# Fitting a helical minibinder to a DUF3168 protein

A tryptophan sits on one of this target's strands, with a histidine next door and a pair of arginines in a nearby loop. The target is a DUF3168 domain-containing protein from Pseudomonadota, and its sequence here may be just one domain of it. The binder is a 92-residue miniprotein. Nothing has been tested at the bench: structures and effects on binding all come from a model.

The target: MAEADIIGAIVAVLKADADVVAEVGQNVFGGELPKDVASTGPIRCVLVQPSGGVSLAAGTFSETDTQRFDLYAYGQTLIEANGLRSLCRRALTGVRRQLAAGCLIHWIEPAGGFATGRDPDTAWPFAFQSFQVLHALKEV

The starting binder: HMTFKEIVKELLDAFENGKSKEEIKDMLKRHVEAGVLPSSEKVEDFMDILDDAAFKLYKKYEGNPGKQHQFLKVFRALDNGLEDLQRDLEEQ

The tryptophan is the target's W107, the histidine H106, and the arginines R96 and R97. The binder meets them with its helices 3 and 4. Each round makes one or two swaps in the parent, the best design so far, and is judged against it. Swaps are always in the binder.

## Helix 3 along the arginine loop

Round 1 is F55D. In the parent, F55 on helix 3 lies against the target's R96 and W107. Predicted binding is far weaker, and the model cannot place the binder with any confidence. That leaves no new contacts to read, but a short, charged aspartate is probably a poor substitute for a broad ring beside a tryptophan.

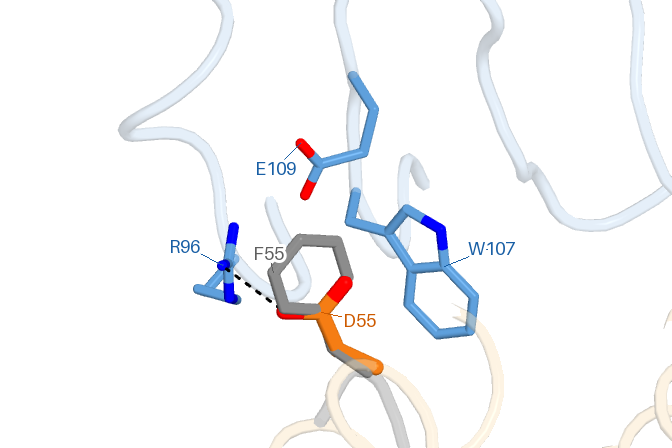
F55D beside the target's R96, W107 and E109, with the old side chain in gray, the new one in orange and target residues in blue. Here and below, any dashes link polar atoms that lie close in one sampled model; the text follows the consensus of the predictions, so the two can differ.

Round 2 brings M47Q, also on helix 3, where the methionine rests against the target's R97. This time predicted binding is stronger. Glutamine keeps that packing and adds a hydrogen bond to the arginine, which its amide oxygen is well suited to accept.

The surroundings change too. The binder's E44 loses its salt bridge to R97, while D51 and D79 each gain one, and D79 also hydrogen-bonds to the target's H106. The benefit may come from this whole rearranged network. M47Q is carried forward.

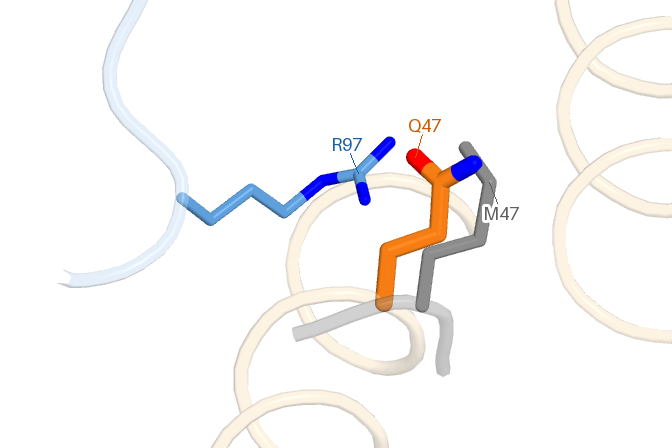
M47Q and the target's R97.

In round 3 the swap is D51Q. The helix 3 aspartate touches both R97 and H106, forming a salt bridge with the first and a hydrogen bond with the second. The result is much weaker predicted binding.

Glutamine still packs against both, reaches W107, and hydrogen-bonds to the side chain and backbone of H106. What it lacks is the salt bridge. A short, negatively charged side chain seems to be worth more here than additional neutral contacts.

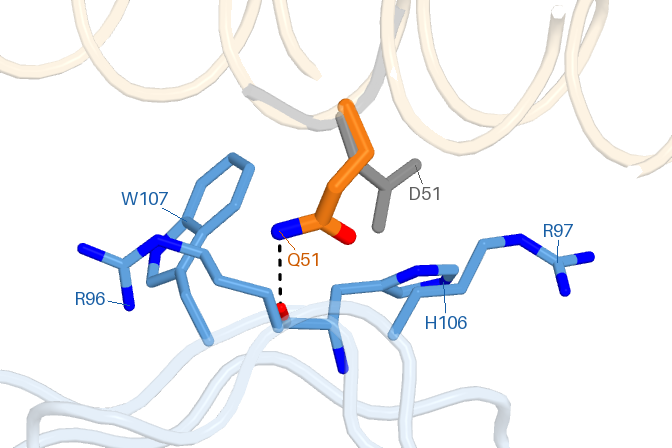
D51Q among the target's R96, R97, H106 and W107.

## Both helices around R97 and H106

Round 4 moves to helix 4 with D79H. Like D51, the parent's D79 pairs with the charge of R97 and hydrogen-bonds to H106. Predicted binding comes out weaker.

The histidine leans on H106 but makes neither polar link. Elsewhere, the binder's E83 loses a salt bridge to R97 and its R76 leaves the target's L137, while E44 pairs with R97 again. A mostly neutral ring apparently cannot tie the arginine and histidine together as the carboxylate does.

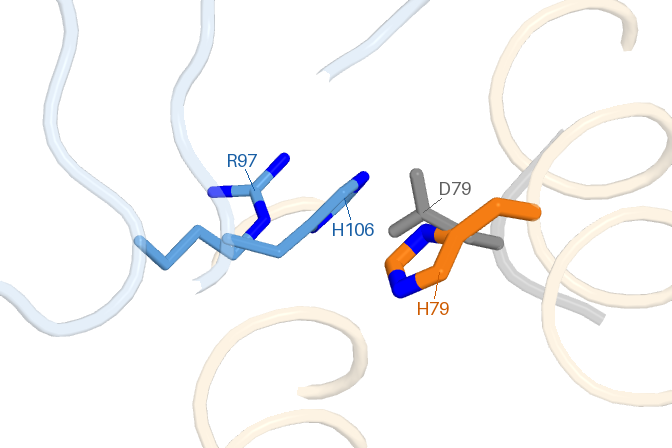
D79H with the target's R97 and H106.

Round 5 combines D48E+D51W on helix 3. D48 only grazes R97, whereas D51 has its salt bridge to R97 and its hydrogen bond to H106. For the pair, predicted binding is far weaker, and no reliable docking emerges.

Tryptophan removes the charge at 51 and puts a large ring in a spot that held a small side chain. Given round 3, it is the likelier cause, though this variant cannot separate the two swaps.

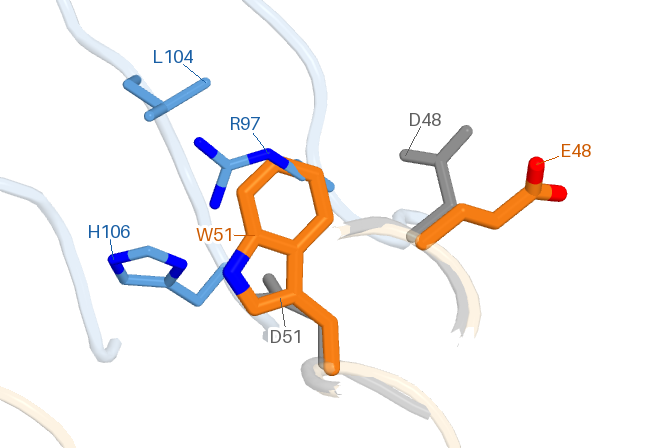
D48E+D51W laid onto the parent's pose, near the target's R97, L104 and H106.

Round 6 tries D79Q, again replacing the helix 4 aspartate that links R97 and H106. The model predicts weaker binding.

Glutamine merely packs against H106. The binder's D51 also loses its salt bridge to R97, L72 and R76 lose their contacts with the target's L134 and L137, and R87 comes close to the like-charged K138. E44 regains its bridge to R97, evidently without making up the difference. Position 79 may help hold neighboring contacts in place as well as making its own.

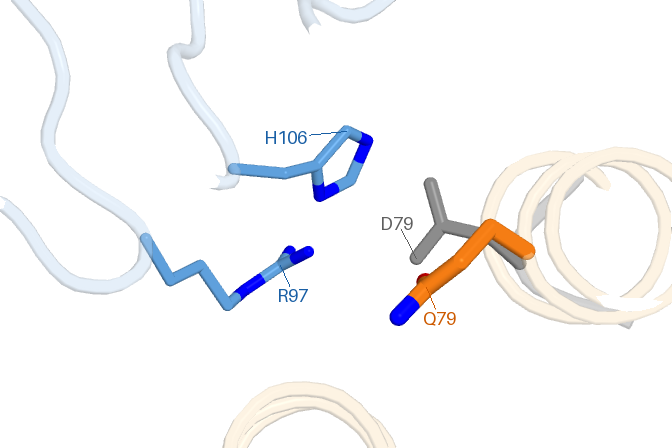
D79Q next to the target's R97 and H106.

One turn further along helix 4, round 7 makes E83K. The glutamate forms a salt bridge with R97. Predicted binding is essentially unchanged, so the parent stays.

The lysine just brushes the target's R97, L104 and V140, and the binder's Q47 loses its hydrogen bond to R97. Since even a charge reversal is tolerated, this outer salt bridge probably contributes little. Acids that reach the same arginine need not matter equally.

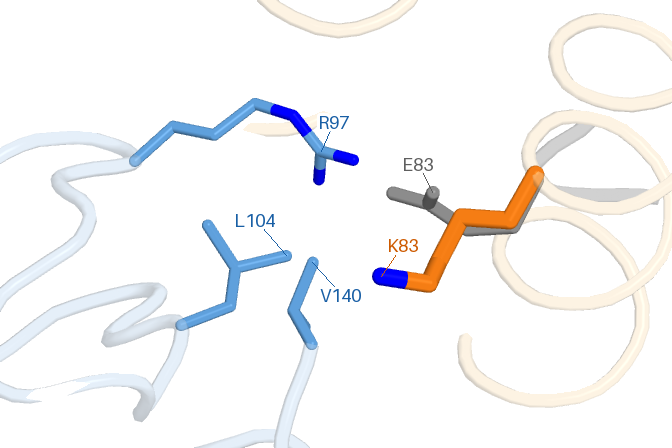
E83K with the target's R97, L104 and V140.

Round 8 is F75L. This helix 4 phenylalanine nestles against the target's H106, W107 and L134. With leucine, predicted binding is much weaker, and the model finds no arrangement of the complex that it trusts.

Leucine is hydrophobic too, so greasiness alone appears insufficient. The flat, wider ring probably fills the space among these target side chains in a way that a smaller, branched one cannot.

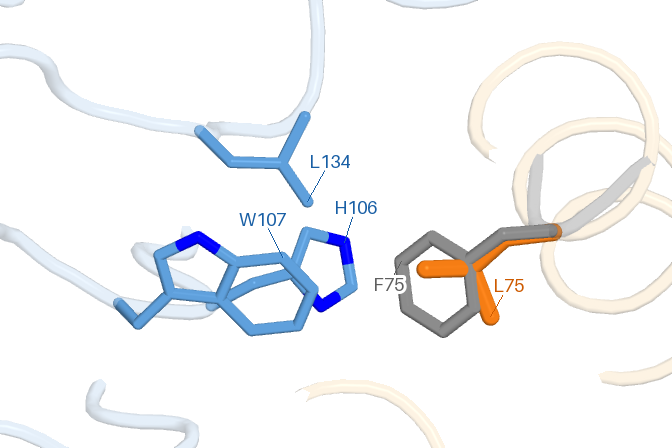
F75L against the target's H106, W107 and L134.

Round 9 puts D79Y in place of the aspartate's salt bridge to R97 and hydrogen bond to H106. Binding is predicted to be weaker than the parent's.

Tyrosine does hydrogen-bond to R97, and it packs against L104 and H106. The binder's E44 picks up R97 and its R76 touches the target's E63, but D51 and E83 both lose their bridges to R97. Histidine, glutamine and tyrosine are all larger than aspartate and all lack its negative charge, so either size or charge could explain why they fall short.

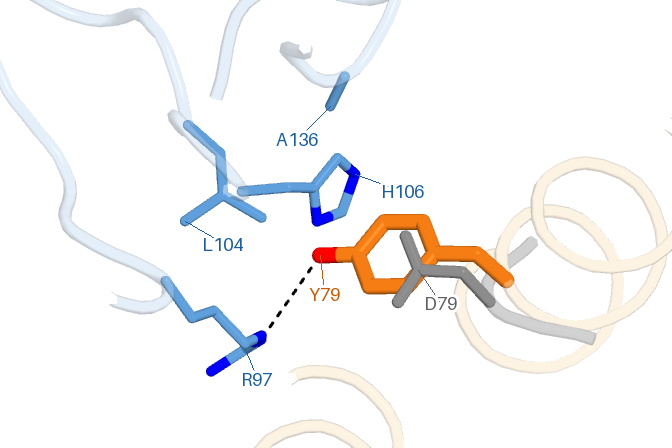
D79Y among the target's R97, L104, H106 and A136.

## The surface around W107 and R96

Round 10 returns to helix 3 with F55A, trimming away the ring that lies on R96 and W107. The alanine version has weaker predicted binding, although the drop is smaller than with aspartate.

Alanine still touches W107 but no longer reaches R96. The binder's D52 forms a salt bridge with that arginine, and Y58 gains contact with the target's T66. The interface seems able to adjust to a small nonpolar residue without fully recovering the lost packing.

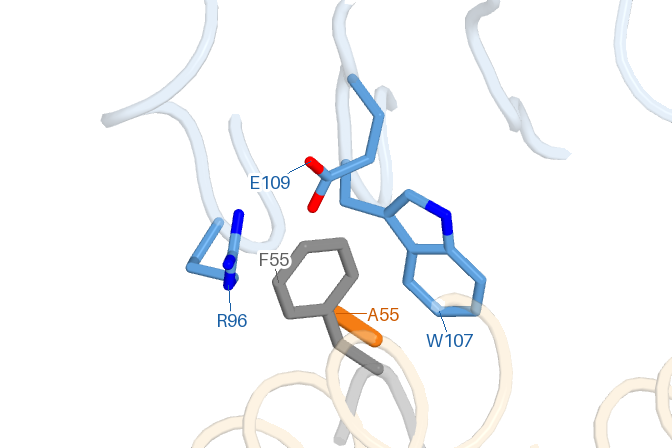
F55A with the target's R96, W107 and E109.

In round 11, F55E replaces the same ring, and its packing on R96 and W107, with a glutamate. Predicted binding turns out far weaker.

The glutamate forms a salt bridge with R96 and touches W107, but it also sits near the target's negatively charged E109. The binder's K59 loses its bridge to E109, and L72 comes off W107. Both acids do worse than alanine at 55, which suggests that a negative charge here carries a cost beyond the missing ring. A nearby arginine is not reason enough to install an acid.

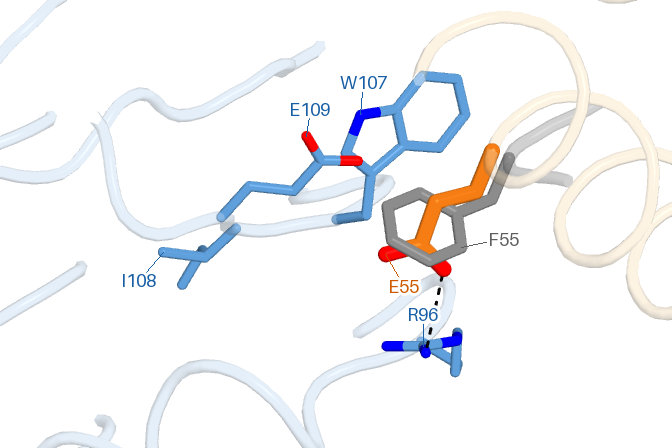
F55E beside the target's R96, W107, I108 and E109.

Round 12 is D48H, on helix 3, where the aspartate makes only glancing contact with R97. The change gives stronger predicted binding.

Histidine packs against R97, with no other contact changes to note. A flat ring can lie along an arginine, and that may be more useful than an acid that scarcely engages it, especially with D51 and D79 already supplying negative charge. D48H joins M47Q in the parent.

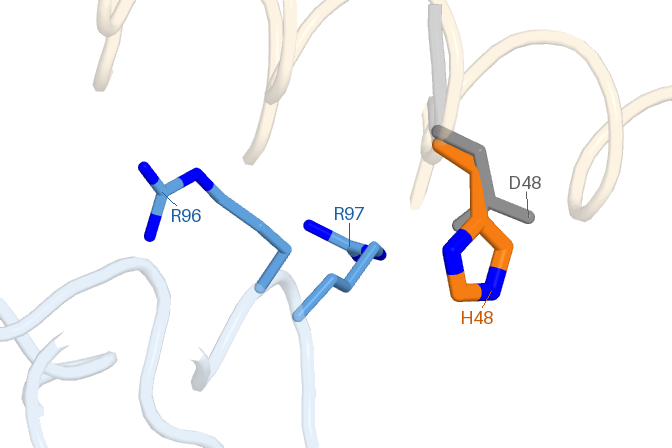
D48H near the target's R96 and R97.

Round 13 adds a hydroxyl to each of two rings with F55Y+F75Y. F55 on helix 3 covers R96 and W107, and F75 on helix 4 contacts H106, W107 and L134. Together the swaps make predicted binding much weaker.

Y55 keeps the contacts of the phenylalanine. Y75 stays on H106 and L134 and gains a hydrogen bond to H106, but it loses W107, and the binder's D51 no longer packs against H106. Those changes point toward position 75, where a hydroxyl may pull the ring out of place. Neither tyrosine is tested alone, so that remains an inference.

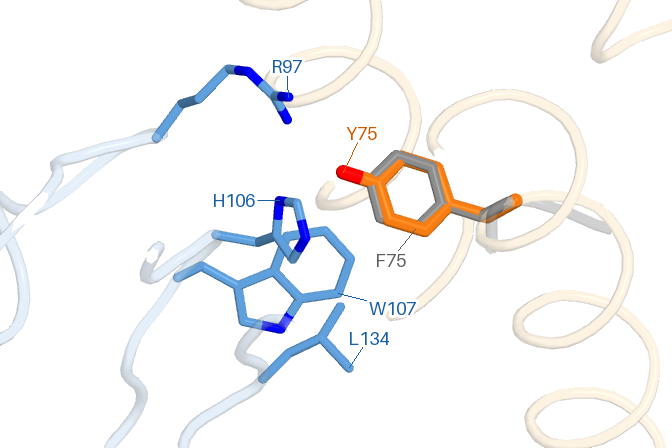
F75Y with the target's R97, H106, W107 and L134.

## Helix 4 and the rim of the site

Round 14 pairs K73L+E83M, both on helix 4. K73 has no lasting contact with the target, and E83 makes the outer salt bridge to R97. Predicted binding is stronger for this pair.

L73 now rests on the target's T64, and M83 lies against K138, as does the binder's N80. A hydrogen bond from Y58 to the target's E109 is lost. Nonpolar side chains can pack on a threonine's methyl group or a lysine's hydrocarbon stem, so the gain plausibly comes from extra packing at the rim. How it divides between the swaps is unknown, and both are carried forward.

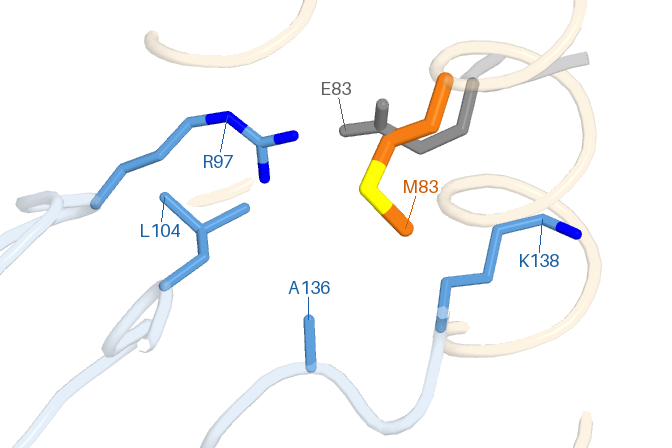
E83M with the target's R97, L104, A136 and K138.

Round 15 reverses a charge on helix 3 with K56E. The lysine makes no consistent contact with the target. Predicted binding stays about where it was. The glutamate finds no steady partner either, which fits a position outside the interface, and the swap is not kept.

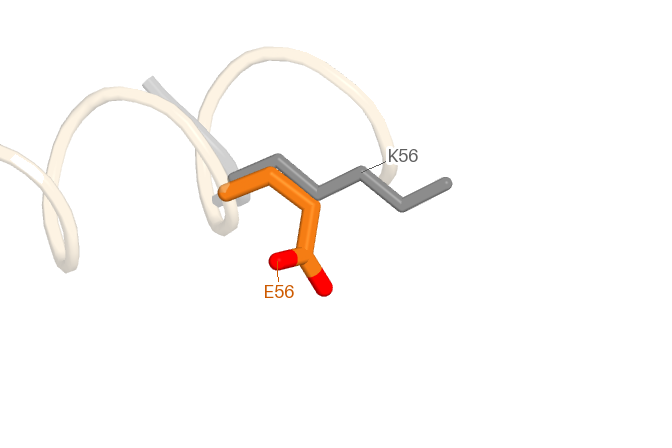
K56E, with no target residue close enough to draw.

Round 16 is H69K+D79N, both on helix 4. H69 packs against the target's F61 and hydrogen-bonds to D65, while D79 links R97 and H106. The model sees no real difference in binding, and the parent stands.

K69 forms a salt bridge with D65 and touches T64. N79 hydrogen-bonds to R97 and packs against H106. The binder's L72 trades W107 for T64, and L73 and R76 gain packing on the target's E63. Asparagine, close to aspartate in size, may be a gentler replacement than those tried earlier, or gains around K69 may be offsetting a loss at 79.

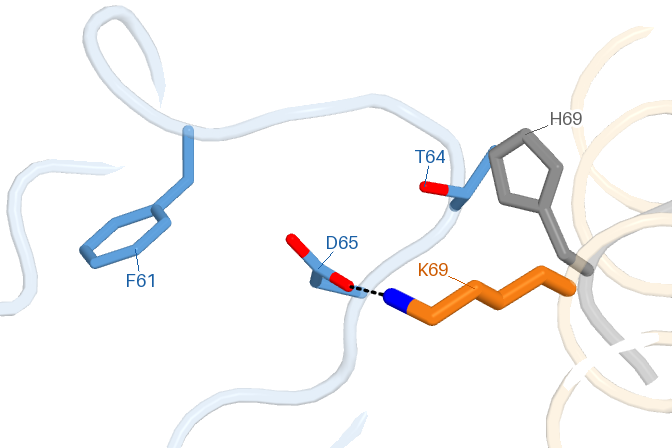
H69K beside the target's F61, T64 and D65.

Round 17 makes V43A+D79N. V43, on helix 3, has no regular contact with the target, and D79 again starts with its salt bridge to R97 and hydrogen bond to H106. Here predicted binding is far weaker.

The binder shifts on the target. A43 still makes no steady contact, and N79 keeps only a hydrogen bond to R97. The binder's H69 lets go of D65, and R76 leaves L137 and the backbone of H135 for the target's S62. New links from E44 and Q47 to R97 do not compensate.

D79N appears in this round and the previous one with very different results, so its partner swap matters. V43 might support the binder's own fold, or K69 might have masked the cost of N79. The contacts do not settle it.

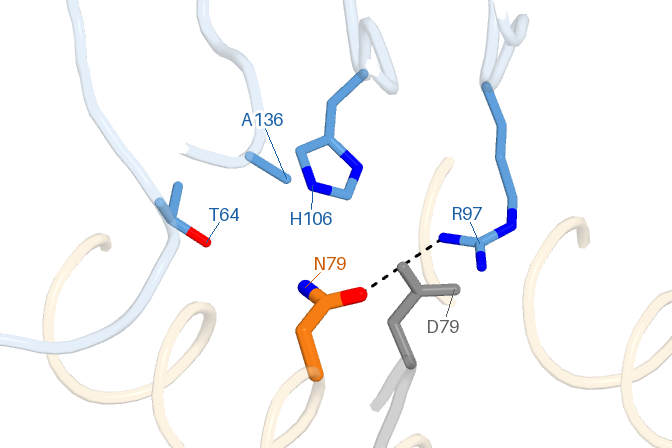
D79N among the target's T64, R97, H106 and A136.

## The whole interface

The best design overall is the one from round 14, carrying M47Q+D48H+K73L+E83M. Its predicted binding is far stronger than the starting binder's, and the model is confident in its interface.

The final binder: HMTFKEIVKELLDAFENGKSKEEIKDMLKRHVEAGVLPSSEKVEDFQHILDDAAFKLYKKYEGNPGKQHQFLLVFRALDNGLMDLQRDLEEQ

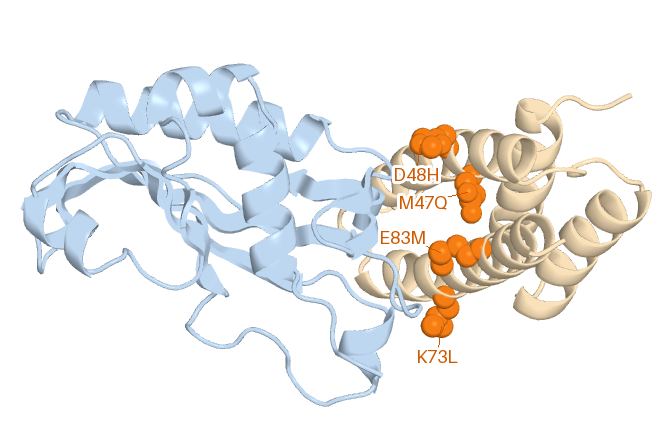
The final complex, with the target in pale blue, the binder in pale orange and the side chains that differ from the start as orange spheres.

The predictions favor a pair of phenylalanines, the binder's F55 and F75, against the target's W107, with A54, Y58 and L72 packing around them. They also favor short acids at 51 and 79, each linking the target's R97 to H106. Beside those, glutamine at 47 and histidine at 48 suit the flank of R97.

The rim appears more forgiving. Leucine at 73 and methionine at 83 are favored as a pair, lying on the target's T64 and K138. Nearby, the binder's H69 hydrogen-bonds to D65, R76 holds the backbone of E63 and H135, and D84 pairs with K138, though none of these three is tested alone.

The changes to avoid, by these predictions, are an acid or alanine at 55, leucine at 75, tyrosines at both positions together, and larger neutral side chains at 51 or 79. Above all, the modelled site wants unadorned aromatic rings on its tryptophan and compact negative charges between its arginine and histidine.